# Side-chain replacements in a minibinder against a DUF2147 domain-containing protein

The target is a DUF2147 domain-containing protein.

Target sequence: MQNTARTLHRALFCAGLLAATLSAGPTRAAPPDPIVGVWEQVDEDGDVGALIALKERGGTIEGVIVKLFPAPGEPPNPVCSACLGALHNAPLLGLTVVDGLRRTKERYEGGSILDPDTGETYQLTAVLAAGNRSLQVHAYRGVSLLGRTQQWRRAANQPRS

Starting binder sequence: GEQDLRETRQDMRDTVQILAQGQALLKKKKAIHKAAVGAGDKRKAARVHREIKQLQADIGYFASLYEALTREEARDIAEVAEERRRRQ

The predicted pose of the binder on its target:
């Protein structure tokens, strides 16, 4: 019985999209967005399903699976058999699962998260907490009250690659 | 500006409403769980217990969202005050 972070998601009604107004000119080196780093994806049972590296790319934040924790007897190199199109049978390791997330002042919104167990994509919002050591991740489709929330924890040891 | 402040405040009101609805539903589910335990209905008790855990996580998310919105409101208030000074 393996439901690694498998979530059937429903939803939140804070769908405010930031109207992107410009960034002008080169800036001095800004510190990375506090969401950047490696996070333990923790399901509601407290099990770590993966390490997800969140990084800035092209004005948004993306998340890539950088480590997996298969149970004994599970394939060591699982693939996204349920994914559609070019992602069909893509290895889970290295798969982009968070895409298009954008910081709106004190919260993160406008992004999506892919559930590689079902191949389904959900709307994603998130809030940093506990001094940026915790990330409250809310995934939903349509109505927010049917969504699912996970608490991701900043990983103590960061994978180098 | 003033539009940002109005939007933040609307989001805060919506979040309070969601939290109130979540707490009311949690109270109902806890009563259902207690009744299922008392009746020896182990399958229903386990199912409702999982629903309670999920709902508690969602309530926690919206509580954290509300805290973030209070910080946004403080920034929006300061920005409105500065914009008004610049228009004078």
């Amino acid at each position: 019985m393996q439901n690694t972070a498998r979530t059937l998601h429903r939803a939140l009604f804070c769908a405010g999209l930031l109207a992107a107004t410009l960034s002008a000119g080169p800036t001095r080196a800004a510190p990375p967005d506090p969401i950047v780093g490696v996070w333990e994806q923790v399901d509601e049972d407290g099990d770590v399903g993966a390490l997800i590296a969140l990084k800035e790319r092209g004005g948004t934040i993306e998340g890539v699976i950088v480590k997996l924790f298969p149970a004994p007897g599970e394939p060591p190199n699982p693939v996204c058999s349920a994914c559609l199109g070019a992602l069909h049978n893509a290895p889970l390791l290295g798969l982009t699962v968070v895409d298009g997330l954008r910081r709106t002042k004190e919260r993160y919104e406008g992004g999506s998260i892919l559930d590689p167990d079902t191949g389904e994509t959900y709307q994603l919002t998130a809030v940093l907490a506990a001094g940026n050591r915790s990330l409250q991740v809310h995934a939903y489709r349509g109505v927010s009250l049917l969504g699912r929330t996970q608490q991701w924890r900043r990983a103590a040891n960061q994978p180098r690659s | 500006g003033e539009q940002d402040l109005r939007e933040t405040r609307q989001d805060m009101r919506d979040t309070v409403q969601i939290l109130a609805q979540g707490q009311a539903l949690l109270k109902k589910k806890k009563a259902i769980h207690k009744a299922a335990v008392g009746a020896g209905d182990k399958r229903k008790a386990a199912r409702v217990h999982r629903e309670i855990k999920q709902l508690q996580a969602d309530i926690g998310y919206f509580a954290s969202l509300y805290e973030a919105l209070t910080r946004e409101e403080a920034r929006d208030i300061a920005e409105v005050a500065e914009e008004r000074r610049r228009r004078q």

All structures and binding outcomes here are computed predictions, with nothing measured in an assay.

## p.Leu69Glu

With p.Leu69Glu, in helix 2, the binder is predicted to associate far less readily than the starting design, our initial reference. Leu69 only grazes the target's Arg107, and although glutamate could in principle pair with that arginine, the mutant cannot be placed reliably on the target. The contacts leave this unexplained. Leucine stays.

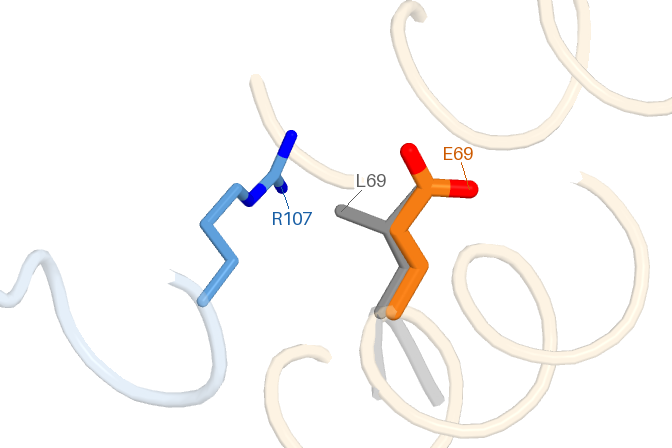
Close-up of p.Leu69Glu beside target Arg107, with the old side chain gray, the new one orange and target residues blue. The close-ups each come from a single predicted structure, whose polar contacts are dashed; the text goes by what most predictions agree on, which may be fewer bonds.

## p.Ser64Leu

The helix 2 replacement p.Ser64Leu is a predicted gain for binding. Serine hardly reaches the target's Val127 and Gln136, whereas leucine rests against its Ala129 and Gln136, probably covering surface that a small polar group leaves open. Elsewhere, binder Ile18 meets target Leu145, and binder Asp58 and Tyr61 gain hydrogen bonds to the target backbone at Gly147 and Ala126, respectively. This mutant becomes the reference.

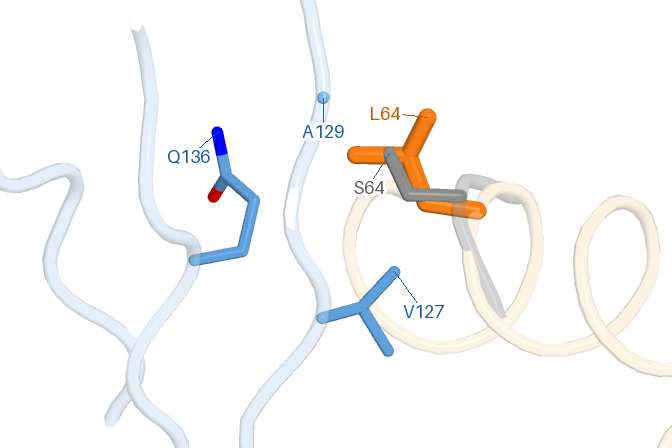
The p.Ser64Leu site with target Val127, Ala129 and Gln136.

## p.Ala68Phe

One turn along, p.Ala68Phe probably makes a much worse binder, according to the prediction. Alanine sits against target Glu106. The ring keeps that contact and reaches target Val127, but binder Arg71 stops leaning on Glu106. Despite added packing by binder Leu64 and Arg75, I suspect the space is too tight for a ring. We keep alanine.

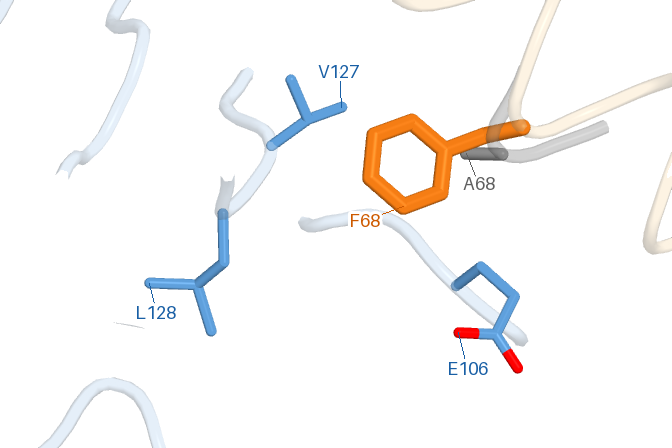
The p.Ala68Phe site with target Glu106, Val127 and Leu128.

## p.Arg75Gln

The p.Arg75Gln mutant, altered farther along helix 2, is predicted to associate more readily than the reference. A salt bridge to target Glu106 becomes a hydrogen bond, and binder Glu79 gains a salt bridge to target Lys105. This target loop carries opposite charges side by side, so a neutral amide may satisfy the glutamate without repelling the lysine. Gln75 is carried forward.

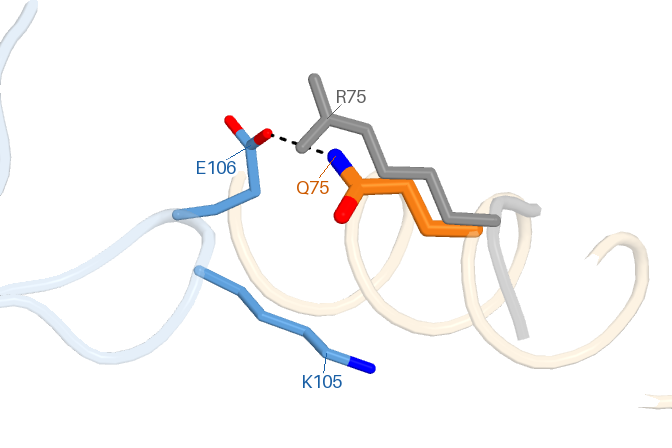
View of p.Arg75Gln beside target Lys105 and Glu106.

## p.Leu69Phe

Back at position 69, p.Leu69Phe is a large predicted loss for binding. In the current reference, leucine lies against target Arg107, and phenylalanine does likewise. However, binder Leu64, Leu65 and Glu79 lose their respective contacts with target Ala129, Val127 and Lys105, suggesting that the ring disturbs how the helix sits. The reference is unchanged.

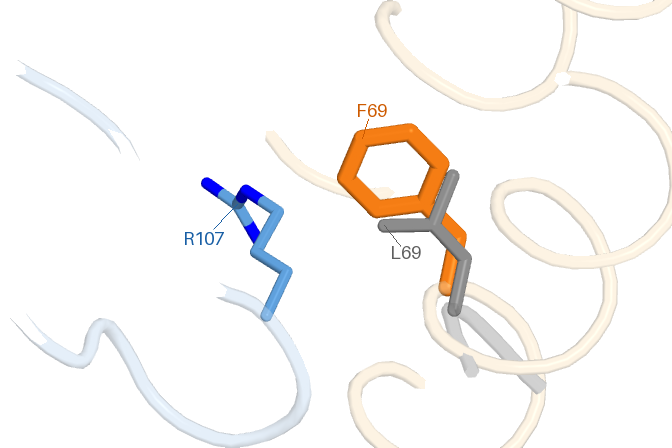
View of p.Leu69Phe beside target Arg107.

## p.Tyr61Phe

The prediction marks p.Tyr61Phe, also in helix 2, as probably a far weaker binder. Tyr61 lies across the target's strands, touching Thr125, Ala126, Val127, Gln136, His138 and Thr149, and hydrogen-bonds to Thr125 and the Ala126 backbone. Phenylalanine preserves most of the packing but forfeits those bonds, and binder Asp58 loses its bond to target Gly147. Since only the hydroxyl is removed, it seems to be what fixes the ring in place. Tyrosine stays.

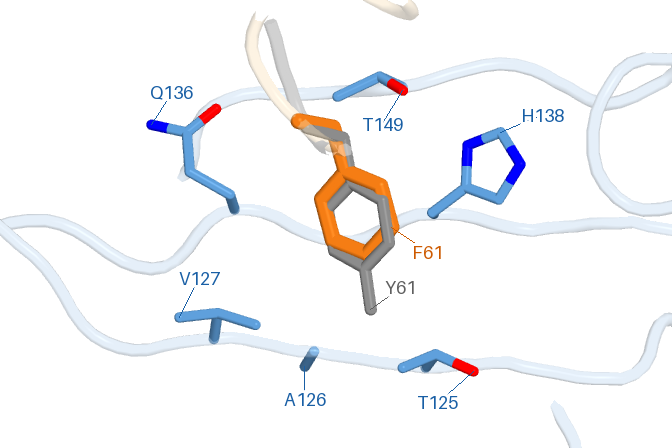
The p.Tyr61Phe site among target Thr125, Ala126, Val127, Gln136, His138 and Thr149.

## p.Ala57Leu

With p.Ala57Leu in helix 2, the binder is expected to associate about as readily as the reference. Alanine just brushes target Thr149, and leucine makes fuller contact, apparently without burying enough surface to matter. The replacement is not kept.

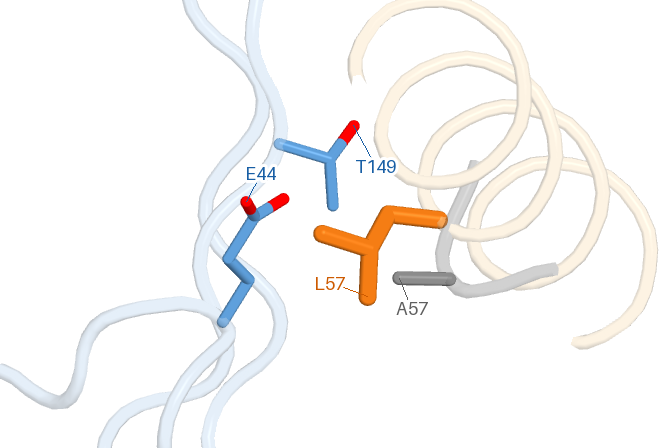
Close-up of p.Ala57Leu with target Glu44 and Thr149.

## p.Tyr61Asn

The replacement p.Tyr61Asn is a heavy loss for computed binding. No dependable bound arrangement emerges, so there are no new contacts to interpret. Asparagine is probably too short to cover the target's strands or reach Thr125 as tyrosine does. The reference stands.

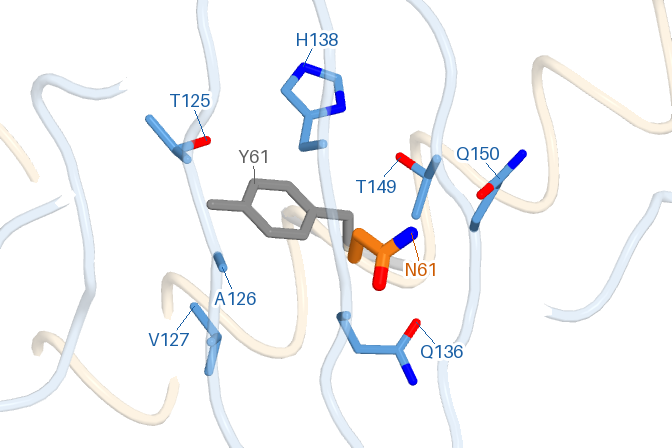
The p.Tyr61Asn mutant laid onto the reference pose, with target Thr125, Ala126, Val127, Gln136, His138, Thr149 and Gln150.

## p.Tyr61Gln

As modelled, p.Tyr61Gln probably gives a much poorer binder. Tyrosine's broad footprint again gives way to an uncertain placement, despite the longer amide. Together, the mutants here suggest that the target needs both an aromatic face and a polar tip. We retain Tyr61.

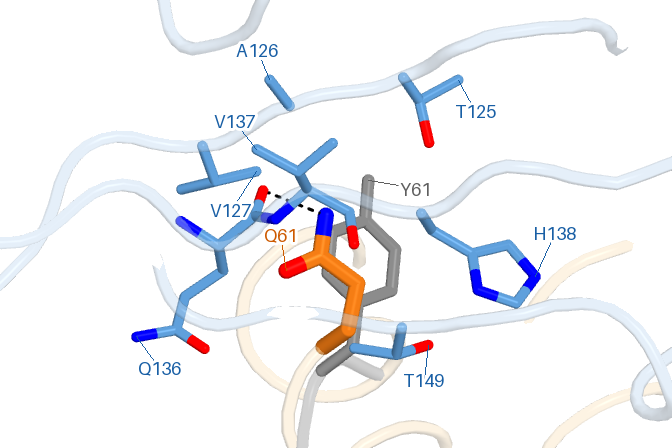
The p.Tyr61Gln site among target Thr125, Ala126, Val127, Gln136, Val137, His138 and Thr149.

## p.Ile18Met

The helix 1 mutant p.Ile18Met is predicted to associate roughly as readily as the reference. Both side chains nestle against Leu145 and Leu146 in a target loop, a hydrophobic patch that seems to accept either a branched or a flexible partner. Isoleucine remains.

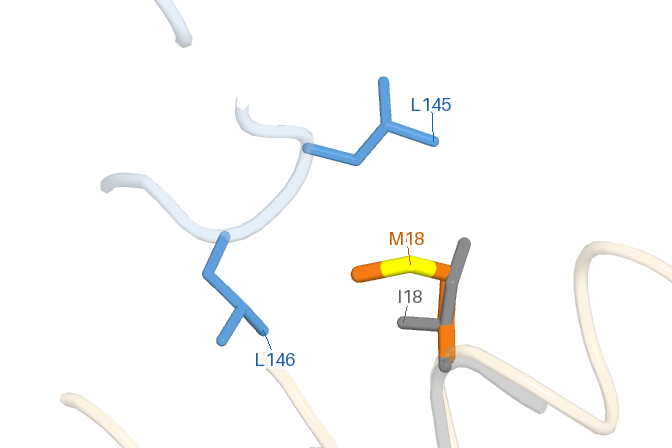
View of p.Ile18Met beside target Leu145 and Leu146.

## p.Arg71Ser

In helix 2, p.Arg71Ser is a predicted loss for binding. Serine still touches target Glu106 but cannot supply arginine's salt bridge. Packing also lapses between binder Gln54 and target Arg148, and between binder Leu64 and target Ala129. A positive charge appears more useful here than at position 75, and Arg71 stays.

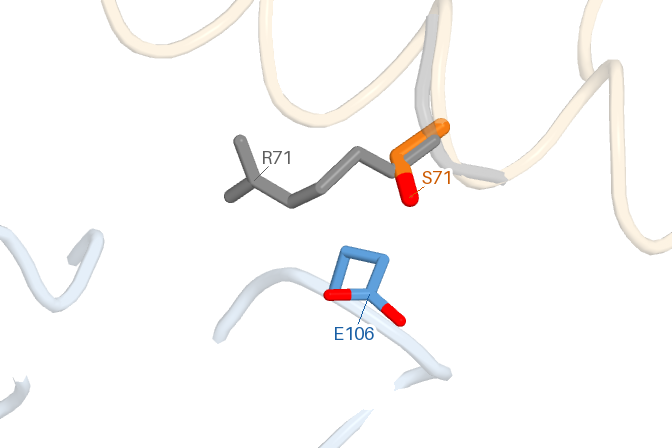
Close-up of p.Arg71Ser with target Glu106.

## p.Ala68Ser

By prediction, p.Ala68Ser probably yields a worse binder. Serine keeps alanine's contact with target Glu106 and adds a hydrogen bond to its backbone, while binder Leu64 loses target Ala129. The new bond may not repay the cost of fitting a hydroxyl into a snug space, consistent with phenylalanine's result here. Alanine is retained.

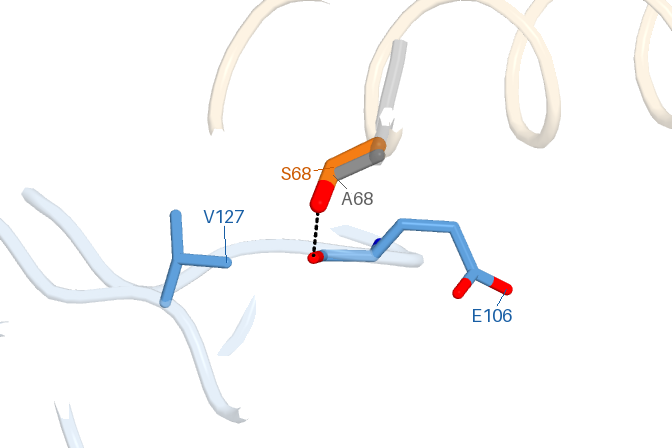
The p.Ala68Ser site with target Glu106 and Val127.

## p.Leu64Gly

The p.Leu64Gly mutant is expected to associate far less readily than the reference. Leucine's packing against target Ala129 and Gln136 disappears, leaving only a glancing contact with target Val127. Like the original serine, glycine probably covers too little of these strands, and it may also loosen the helix. Leu64 stays.

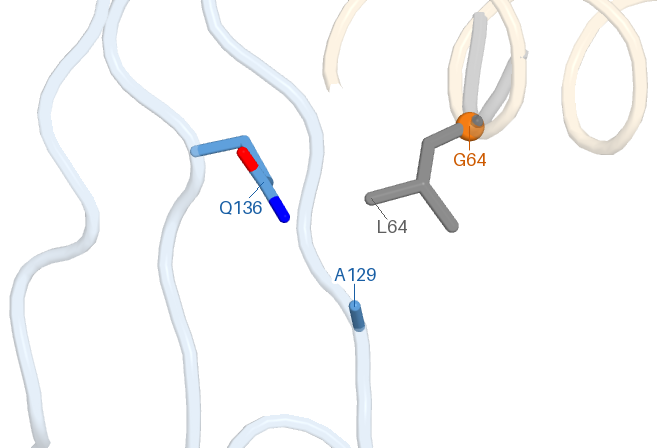
View of p.Leu64Gly beside target Ala129 and Gln136.

## p.Asp58Asn

The helix 2 replacement p.Asp58Asn is a gain for predicted binding. Aspartate hydrogen-bonds to the target's Thr149 side chain and its backbone at Gly147 and Thr149. Asparagine keeps these bonds, adds one to the target's Leu145 backbone, and packs against its His138 instead of Gly147. An amide donates as well as accepts hydrogen bonds, which plausibly suits exposed loop backbone.

Binder Leu55 and Phe62 also settle against target Leu145 and Ser144, respectively. Binder Leu64 loses target Ala129, so that contact alone is unlikely to explain the earlier outcomes. This mutant becomes the reference.

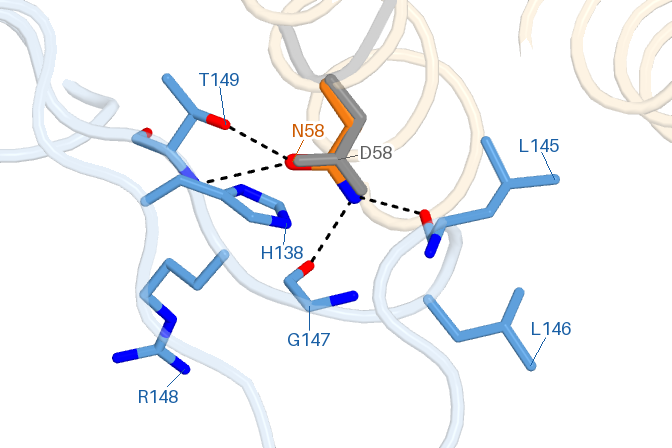
The p.Asp58Asn site among target His138, Leu145, Leu146, Gly147, Arg148 and Thr149.

## p.Asn58Glu

The modelling rates p.Asn58Glu as probably a weaker binder. On the target, glutamate hydrogen-bonds to His138, Thr149 and the backbone of Arg148 and Thr149, but gives up asparagine's backbone bonds at Leu145 and Gly147. Binder Leu55 leaves target Leu145, and binder Tyr61 loses its packing against target Thr125 and its bond to Ala126. The longer, charged side chain may unsettle its neighbours. We keep Asn58.

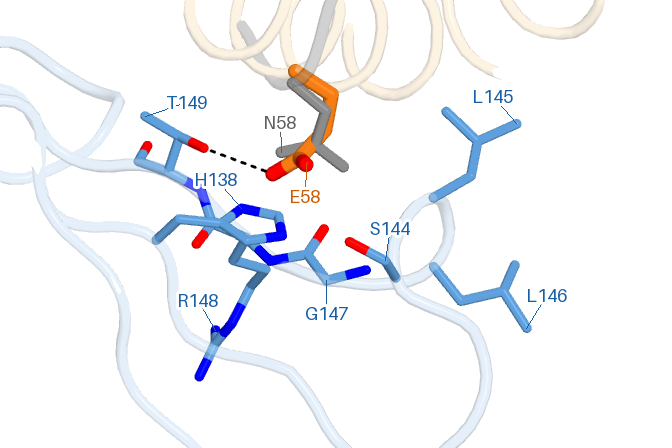
The p.Asn58Glu site among target His138, Ser144, Leu145, Leu146, Gly147, Arg148 and Thr149.

## p.Asp58Asn + p.Ser64Leu + p.Arg75Gln

The best design overall carries these three replacements. It is predicted to bind far better than the starting design, with a confidently modelled interface.

Final binder sequence: GEQDLRETRQDMRDTVQILAQGQALLKKKKAIHKAAVGAGDKRKAARVHREIKQLQANIGYFALLYEALTREEAQDIAEVAEERRRRQ

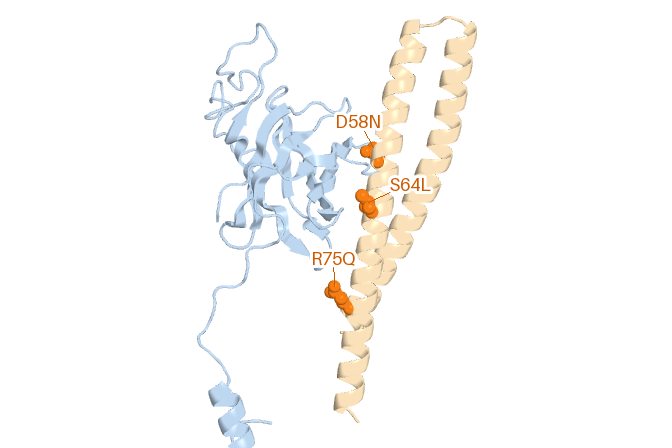
The whole final complex, with the target pale blue, the binder pale orange and the side chains of p.Asp58Asn + p.Ser64Leu + p.Arg75Gln as orange spheres.

The predictions favor an interface carried mainly by binder helix 2. Against the target's strands, they call for both the ring and hydroxyl of Tyr61, and a substantial aliphatic side chain at 64. Against the target loop from Ser144 to Gly147, they prefer a short neutral amide at binder position 58, supported by hydrophobic contacts from Ile18, Leu55 and Phe62.

Around the target's Lys105, Glu106 and Arg107, they favor a binder with a small alanine at 68, leucine at 69, a positive charge at 71 and a neutral amide at 75. Binder Asp4, Asp11, Glu72, Asp76 and Glu79 add salt bridges there, though no mutant tests them.

The changes to avoid, by these predictions, are stripping the ring or hydroxyl from 61, shrinking 64, enlarging 68, putting an acid at 58, placing an acid or ring at 69, and giving up the salt bridge at 71.